# Reading a minibinder's interface with ribosomal protein bL25

A tyrosine on a loop marks one edge of this site on bL25, a large ribosomal subunit protein from Pseudomonadota. The site continues across a set of strands to a helix bearing arginines.

Target sequence: MKFNATARSVQGSSASRRLRRAGRVPAIVYGGSAAPLNIELDHNEIYHALRKEEFHASILQMQLDGKEEAVLLRSVQWHAYKPQVLHVDFQRVDANQALHTKVPLHFINGENSPAVKLSSAIISHVVTELEITCLPAALPQYIEVDLGNLLGGGSVHLSDVKLPKGVTYVAHGSDANPVLASALVKGGGAAAADEGGDAAAAETPAA

Starting minibinder, 81 residues: SRERFARDEMYRIQYFITAYGDLLEEYLEEGDERALRVLRREIEELRRRLDEAERRYPGYGEGMMREARRALDELIRRARQ

Predicted complex (target, then binder):
């Protein structure tokens, strides 16, 4: 994904307020071998970009003064209650240095699984993102989790998933093999009916 | 290098101290109590970031670190009034 940026020539507290009043968003680019750089963005452009999952999960091409630079989105400061972006942080991508980031999980073939077809199970997506480390060239936009062989009452663990080449999971605490999805089988559906509306809607990956 | 990472982190922290000071003055002028409440939490989080930077890069830029700490303490004091 690409976005446009302009190098910022004026810094300081009153300059940032003036920028935002003019429909611009102050931002910073840091990391790599170069010094930190102050930039400004068009508010409407960055606001709409930030609403896309891809913008949060992929290496971005920053268009700056006729040059392209690879960056990763690191943080966004939003206004507390207005639809206004106050500040954005980007980190420069170094091709030889590993990244540490979260990528979304895309669950596939759940409706064709034995759990659903044979056992009428309800699939629960326990984890929706996975924290990984990889080189920039190996960064996936998402990781597919194939539920096609999931049995009723069973679970899919991280060890059951083939991670893309060059991608390594980053454990949180002592859990090196978390459950990613499970299939719940109940003898009477009435006991679980209250959750079917909200929980079931959340179990399908959505763009 | 460690020095480069420390420089970048200190630059980023100093940048936010200034930016949050500007927002604080703006929100106080506007009387925007909702935004002030959120900003106060963000300023406190910046203290945690400075603490982490000090732990991660001991000995680097002690003068810069002291100056940032002083400016942040002043910002926190202003935010509480």
């Amino acid at each position: 994904m690409k976005f446009n940026a302009t190098a910022r020539s004026v810094q300081g507290s009153s300059a940032s307020r003036r920028l935002r009043r003019a429909g611009r968003v102050p931002a910073i680019v840091y990391g790599g071998s170069a010094a930190p750089l102050n930039i400004e963005l068009d508010h409407n452009e960055i606001y709409h970009a930030l609403r896309k999952e891809e913008f949060h999960a992929s290496i971005l091409q920053m268009q700056l003064d006729g040059k392209e630079e690879a960056v990763l989105l690191r943080s966004v400061q939003w206004h507390a209650y207005k639809p206004q972006v106050l500040h954005v942080d980007f980190q420069r991508v170094d091709a030889n240095q590993a990244l540490h980031t979260k990528v979304p999980l895309h669950f596939i073939n759940g409706e064709n699984s034995p759990a659903v077809k044979l056992s009428s199970a309800i699939i629960s997506h326990v984890v929706t993102e996975l924290e990984i480390t990889c080189l920039p060239a190996a960064l996936p936009q998402y990781i597919e989790v194939d539920l096609g062989n999931l049995l009723g009452g069973g679970s899919v663990h991280l060890s059951d998933v083939k991670l893309p080449k060059g991608v390594t999971y980053v454990a949180h605490g002592s859990d090196a093999n978390p459950v990613l999805a499970s299939a719940l089988v109940k003898g009477g559906g009435a006991a679980a009916a209250d959750e079917g509306g909200d929980a079931a809607a959340a179990e399908t990956p959505a763009a | 290098s460690r020095e480069r990472f420390a420089r970048d982190e200190m630059y980023r922290i100093q940048y936010f101290i200034t930016a949050y000071g500007d927002l604080l003055e703006e929100y106080l002028e506007e009387g925007d109590e909702r935004a002030l409440r959120v900003l106060r939490r963000e300023i406190e989080e910046l203290r945690r970031r400075l603490d982490e930077a000090e732990r991660r890069y001991p000995g680097y830029g002690e003068g810069m670190m002291r100056e940032a700490r002083r400016a942040l303490d002043e910002l926190i004091r202003r935010a509480r009034q």

All structures and outcomes here are computed predictions, plausible but untested by experiment. Each candidate makes one or two replacements in the parent, the best binder so far, and is compared with it.

## The central strands and the arginine helix

Q: Suppose R12W and V38W were present. Would the design become a poorer binder?

A: Yes, it is predicted to be poorer. In the parent, R12 on helix 1 lies against target Y30 and forms a salt bridge with target D89, while V38 on helix 2 touches target A80. The candidate has no reliable placement. Either tryptophan may be too bulky.

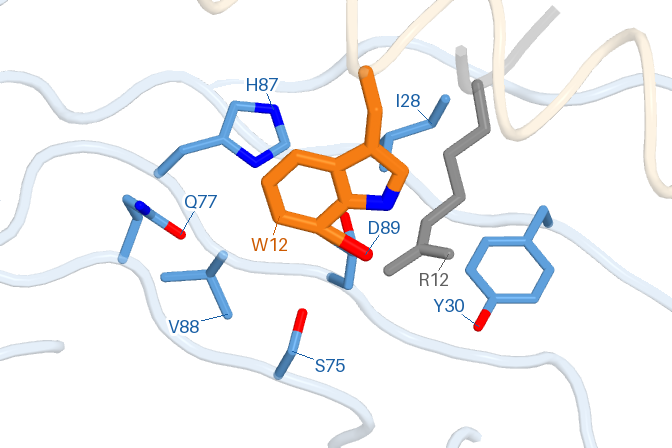
R12W, with the old side chain gray, the new one orange, and target residues including Y30 and D89 blue. Here and below, any dashes link polar atoms that lie close in one sampled model; the text counts only contacts that most of the models share.

Q: True or false: R12E would boost the binder's affinity.

A: False; predicted affinity goes down. The new contacts are uncertain, but glutamate would put a negative charge near target D89, plausibly turning attraction into repulsion.

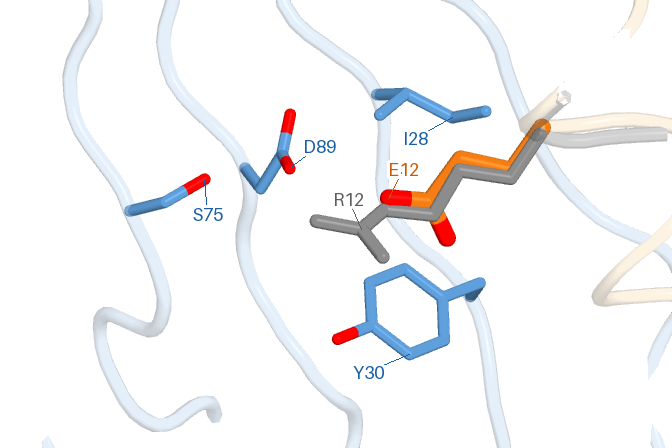
R12E, overlaid on the parent's pose, with target I28, Y30, S75 and D89.

Q: Would you keep the E26Y candidate or drop it?

A: Drop it; modelled binding suffers. Binder E26, farther along helix 1, forms a salt bridge with target R17. Tyrosine cannot supply that charge, which may explain why no convincing complex emerges.

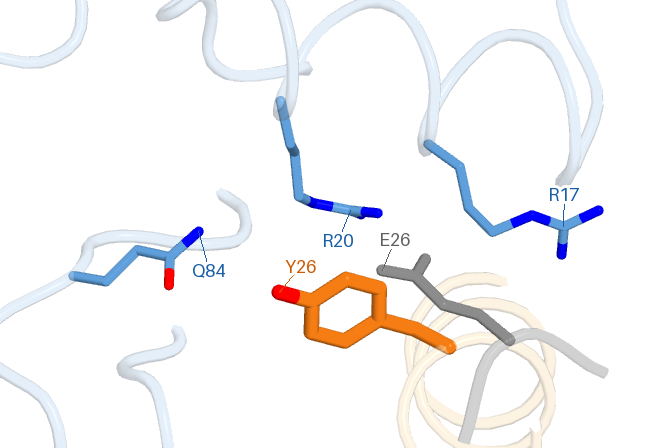
E26Y beside target R17, R20 and Q84.

Q: Does binding survive R4K and D22E intact?

A: Yes, it is predicted to stay about level, so the parent is retained. Either side chain at binder position 4 only grazes target G32. Binder D22 touches target S13 and pairs with target R20. The longer E22 loses that salt bridge but hydrogen bonds to target S16 and the S13 backbone, perhaps an even trade.

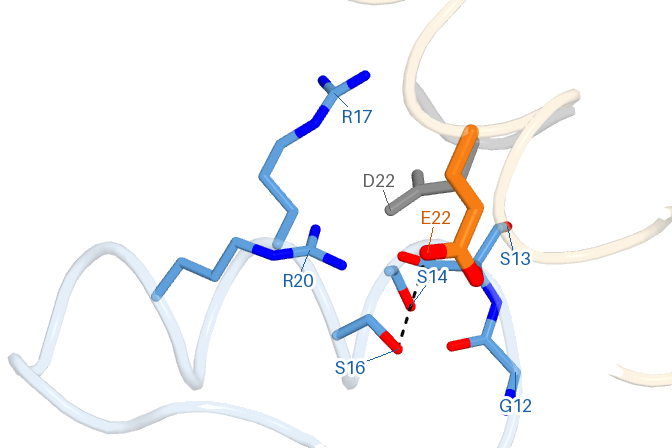
D22E with target S13, S16, R17 and R20.

Q: What is the verdict on Y11D with D22Y?

A: Detrimental, by prediction. These helix 1 replacements remove the ring resting on target I28 and P36 and the charge paired with target R20. Either loss could matter, and the candidate's position is too uncertain to say more.

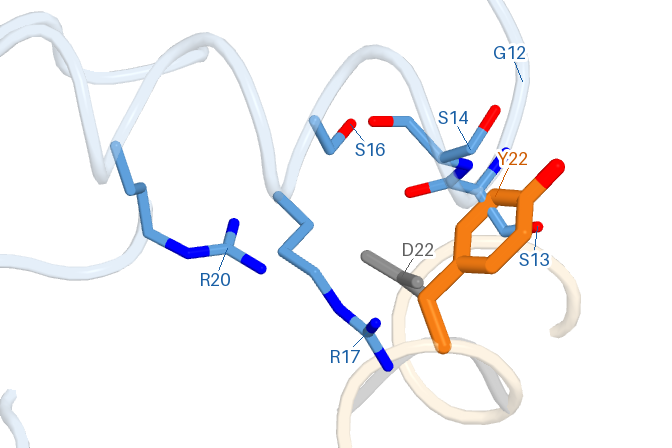
D22Y, overlaid on the parent's pose, near target S13 and R20.

## The tyrosine loop

Q: Could Y20T with D32Q strengthen binding?

A: No, the pair is expected to reduce it. Binder Y20 on helix 1 only brushes target Q77, whereas D32, in the binder's connecting loop, nestles against target Y81 and hydrogen bonds to it. The longer glutamine might spoil that fit, but no dependable pose results and neither replacement is tested alone.

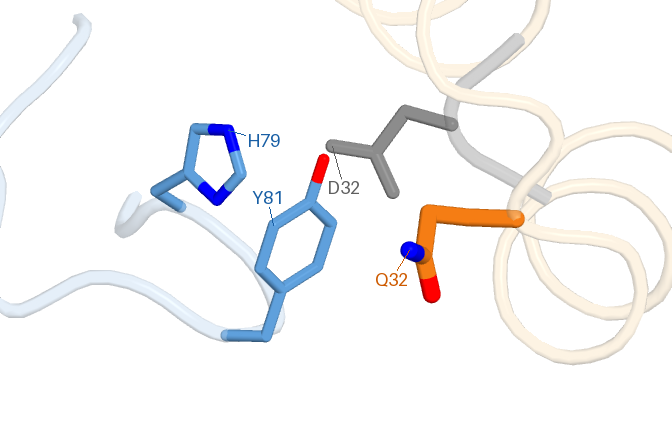
D32Q beside target H79 and Y81.

Q: Suppose A35I were present. Would the binder hold the target less well?

A: Yes, according to the prediction. Binder A35 on helix 2 sits just within reach of target H79, A80 and Y81. A branched isoleucine may crowd this loop, although its actual contacts are unresolved.

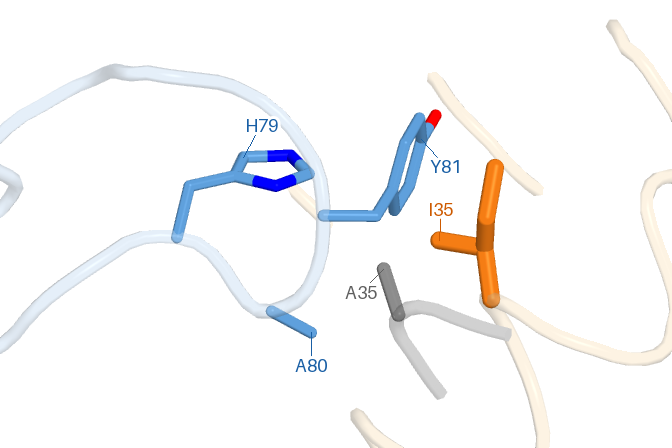
A35I with target H79, A80 and Y81.

Q: True or false: R34G would raise affinity.

A: False; computed affinity falls, and the binding pose becomes doubtful. Binder R34 leans on target Y81. Glycine leaves no side chain to cover that ring and may also loosen helix 2.

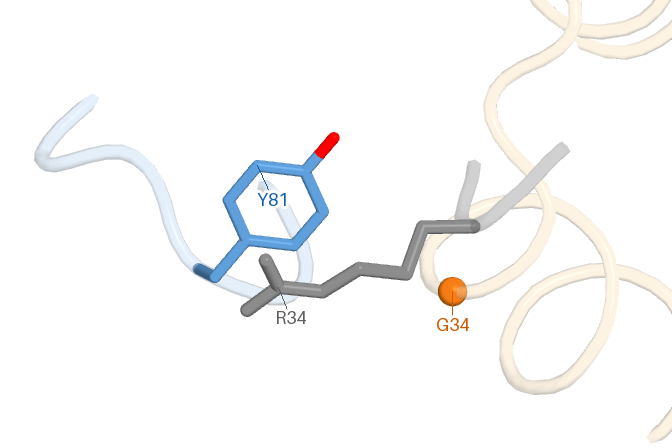
R34G beside target Y81.

## Around target Y30 and across the site

Q: Would you keep or drop D8L with A35I?

A: Drop it; predicted binding suffers. Binder D8 on helix 1 skims target G31 and G32, and A35 borders the tyrosine loop. The candidate cannot be placed reliably. Since A35I is unfavorable alone, the leucine's own effect remains unknown.

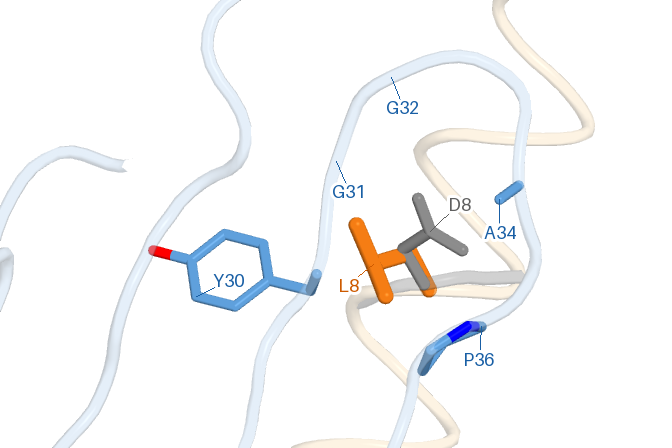
D8L, overlaid on the parent's pose, near target Y30, G31 and G32.

Q: Does binding survive D8N intact?

A: Yes, and it is predicted to improve, so D8N is carried forward. Where aspartate scarcely reaches target G31 and G32, asparagine settles against target Q91. A neutral amide of similar size may suit this polar spot because it is easier to shield from water than a charge.

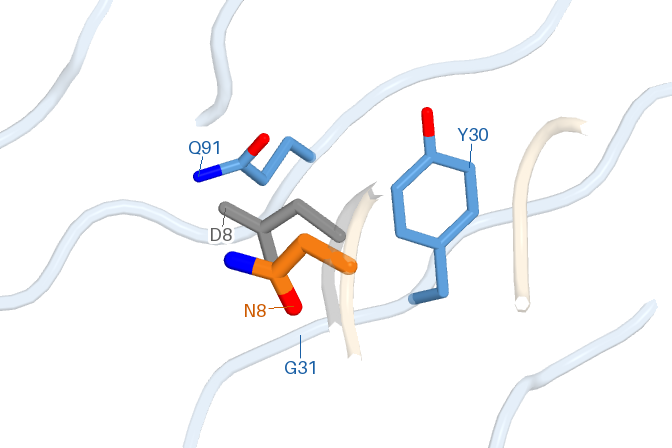
D8N, with the old binder overlaid on the new pose, near target Y30, G31 and Q91.

Q: What is the verdict on N8F?

A: Strongly detrimental in the model. The parent's N8 contacts target Q91, while the phenylalanine candidate finds no trustworthy pose. A large ring without hydrogen-bonding groups probably fits here less well than a compact amide.

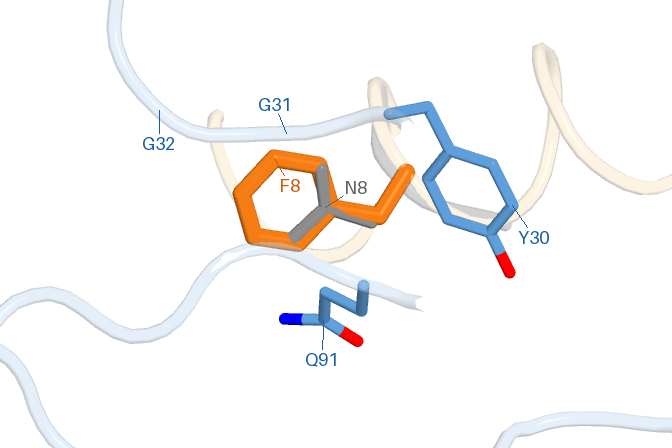
N8F with target Y30, G31, G32 and Q91.

Q: Could Y11R with R34F boost affinity?

A: No, predicted binding drops sharply. In this parent, Y11 lies against target Y30 and P36, and R34 against target Y81. Losing the ring at binder position 11 is a plausible cause, but the new contacts are unclear and the two effects cannot be separated.

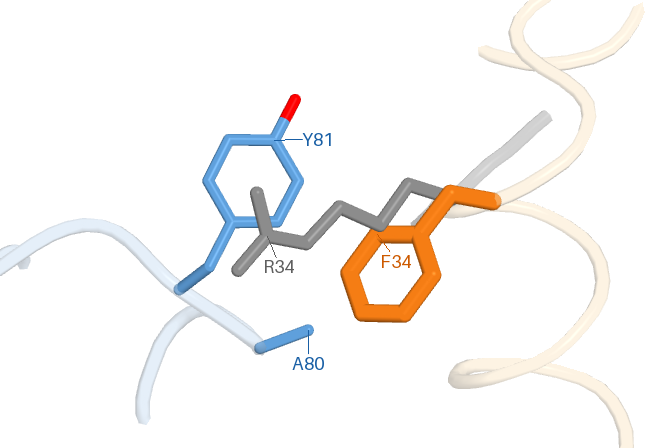
R34F, overlaid on the parent's pose, beside target A80 and Y81.

Q: Suppose Y11W and E26K were present. Would this be a poorer binder?

A: Yes, a far poorer one by prediction, with no settled pose. Tryptophan may be too large for the place binder Y11 occupies against target Y30 and P36. Binder E26 touches target R17 and here pairs with target R20, so lysine would face two like charges. Either replacement could be responsible.

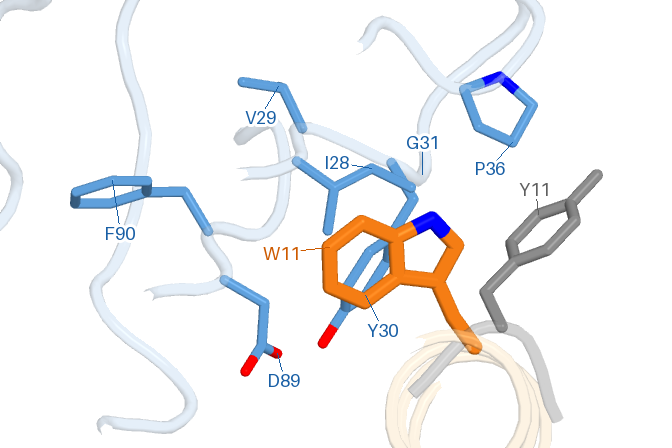
Y11W, overlaid on the parent's pose, with target I28, Y30 and P36.

Q: True or false: R12S with R34Y would boost affinity.

A: True; predicted affinity rises greatly, and both are carried forward. In this parent, R12 hydrogen bonds to target S75 but sits near the like-charged target R74, without its earlier salt bridge. Serine removes that repulsion, keeps contact with target Y30 and hydrogen bonds to target D89. Binder Y34 covers target A80 as well as Y81.

Elsewhere, binder E9 gains a salt bridge with target R74, binder N8 meets target Y30, and binder Y15 hydrogen bonds to the backbone of target A27, while binder F16 loses target Q77. A small residue may let helix 1 seat better, but neither replacement can take sole credit.

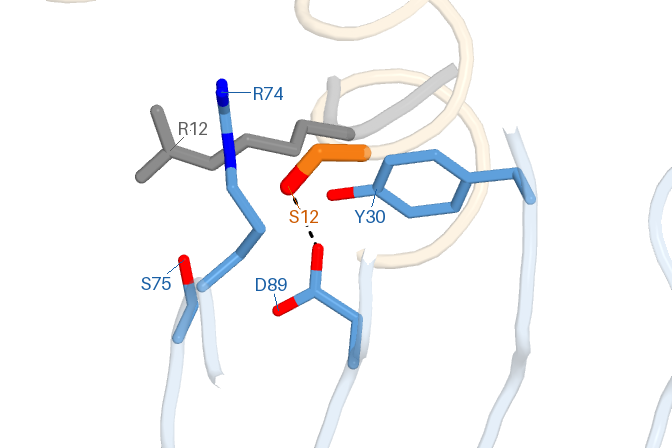
R12S with target Y30, R74, S75 and D89.

## The rim of the interface

Q: Would you keep the R4Q candidate or drop it?

A: Keep it; modelled binding improves, making this the parent. Binder R4, early in helix 1, touches and hydrogen bonds to target Q97, which glutamine hardly reaches. These contacts do not explain the gain.

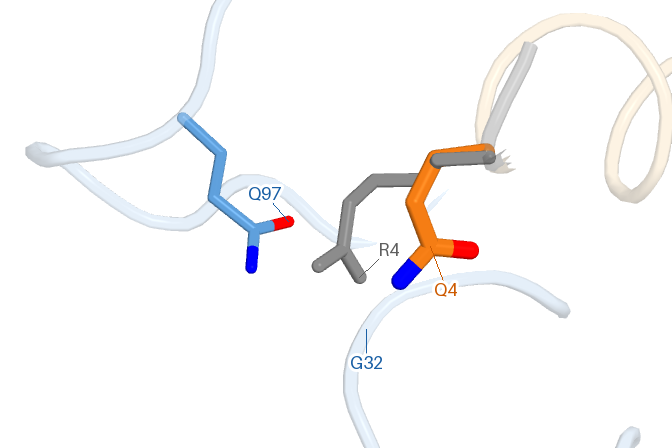
R4Q near target G32 and Q97.

Q: Does binding survive E26L and E29R intact?

A: No, it is predicted to weaken greatly. Binder E26 forms salt bridges with target R17 and R20, and binder E29 with target R17. The candidate has no credible placement, probably because it removes both acids and offers the arginines another positive charge.

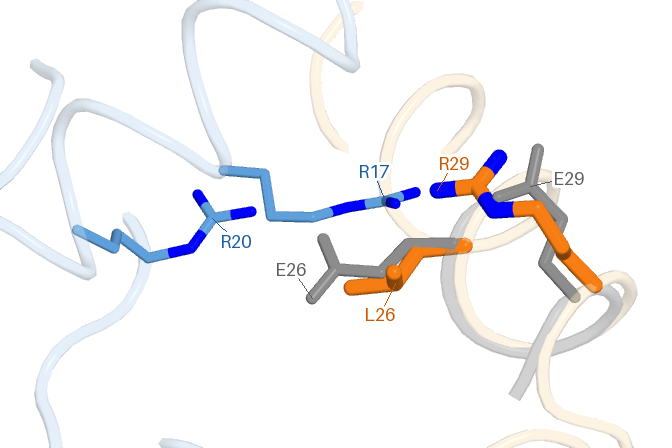
E26L and E29R, overlaid on the parent's pose, with target R17 and R20.

Q: What is the verdict on E52F?

A: Detrimental to predicted binding. Both side chains at this helix 2 position rest on target H172. Binder N8 gains contact with target Q91, but binder F5 loses target T133 and binder R56 loses target H100. The ring may shift the binder at a net cost.

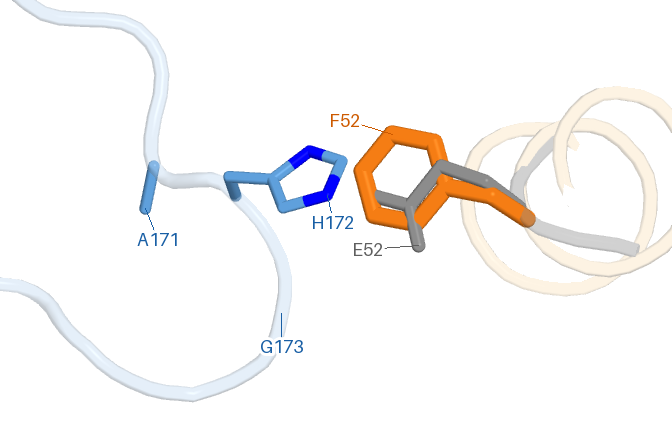
E52F beside target A171, H172 and G173.

## The whole binding surface

The best design in the series carries R4Q, D8N, R12S and R34Y, and is predicted to bind far better than the start.

Its sequence: SREQFARNEMYSIQYFITAYGDLLEEYLEEGDEYALRVLRREIEELRRRLDEAERRYPGYGEGMMREARRALDELIRRARQ

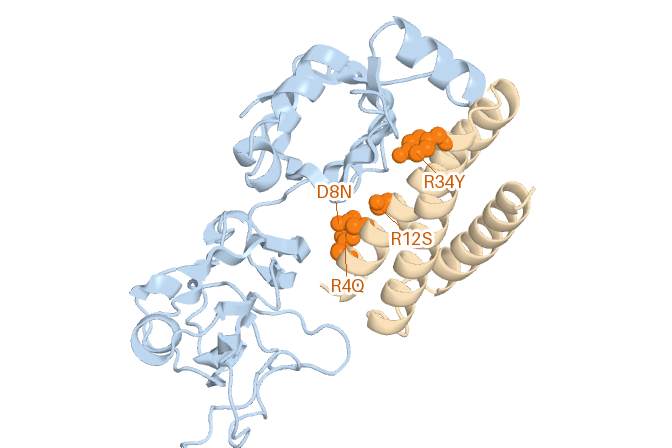
The final complex, with the target pale blue, the binder pale orange, and side chains that differ from the start as orange spheres.

The predictions favor a first helix that lays aromatic side chains across the target's strands: binder Y11 on target Y30 and P36, and binder Y15 and F16 on target H87, although the latter two are never varied. Among these rings they favor compact, neutral polar residues, namely asparagine at 8 and serine at 12, the serine tested only alongside Y34. Glutamine is preferred to arginine at 4.

They also favor acids at binder positions 26 and 29, facing the target's arginine helix, while position 22 appears to accept either acid. Around target A80 and Y81, the preferred binder has D32, Y34, a small A35 and V38.

The predictions argue against an acid at binder position 12, phenylalanine at 8 or 52, glycine at 34, isoleucine at 35, and loss of the negative charge at 26.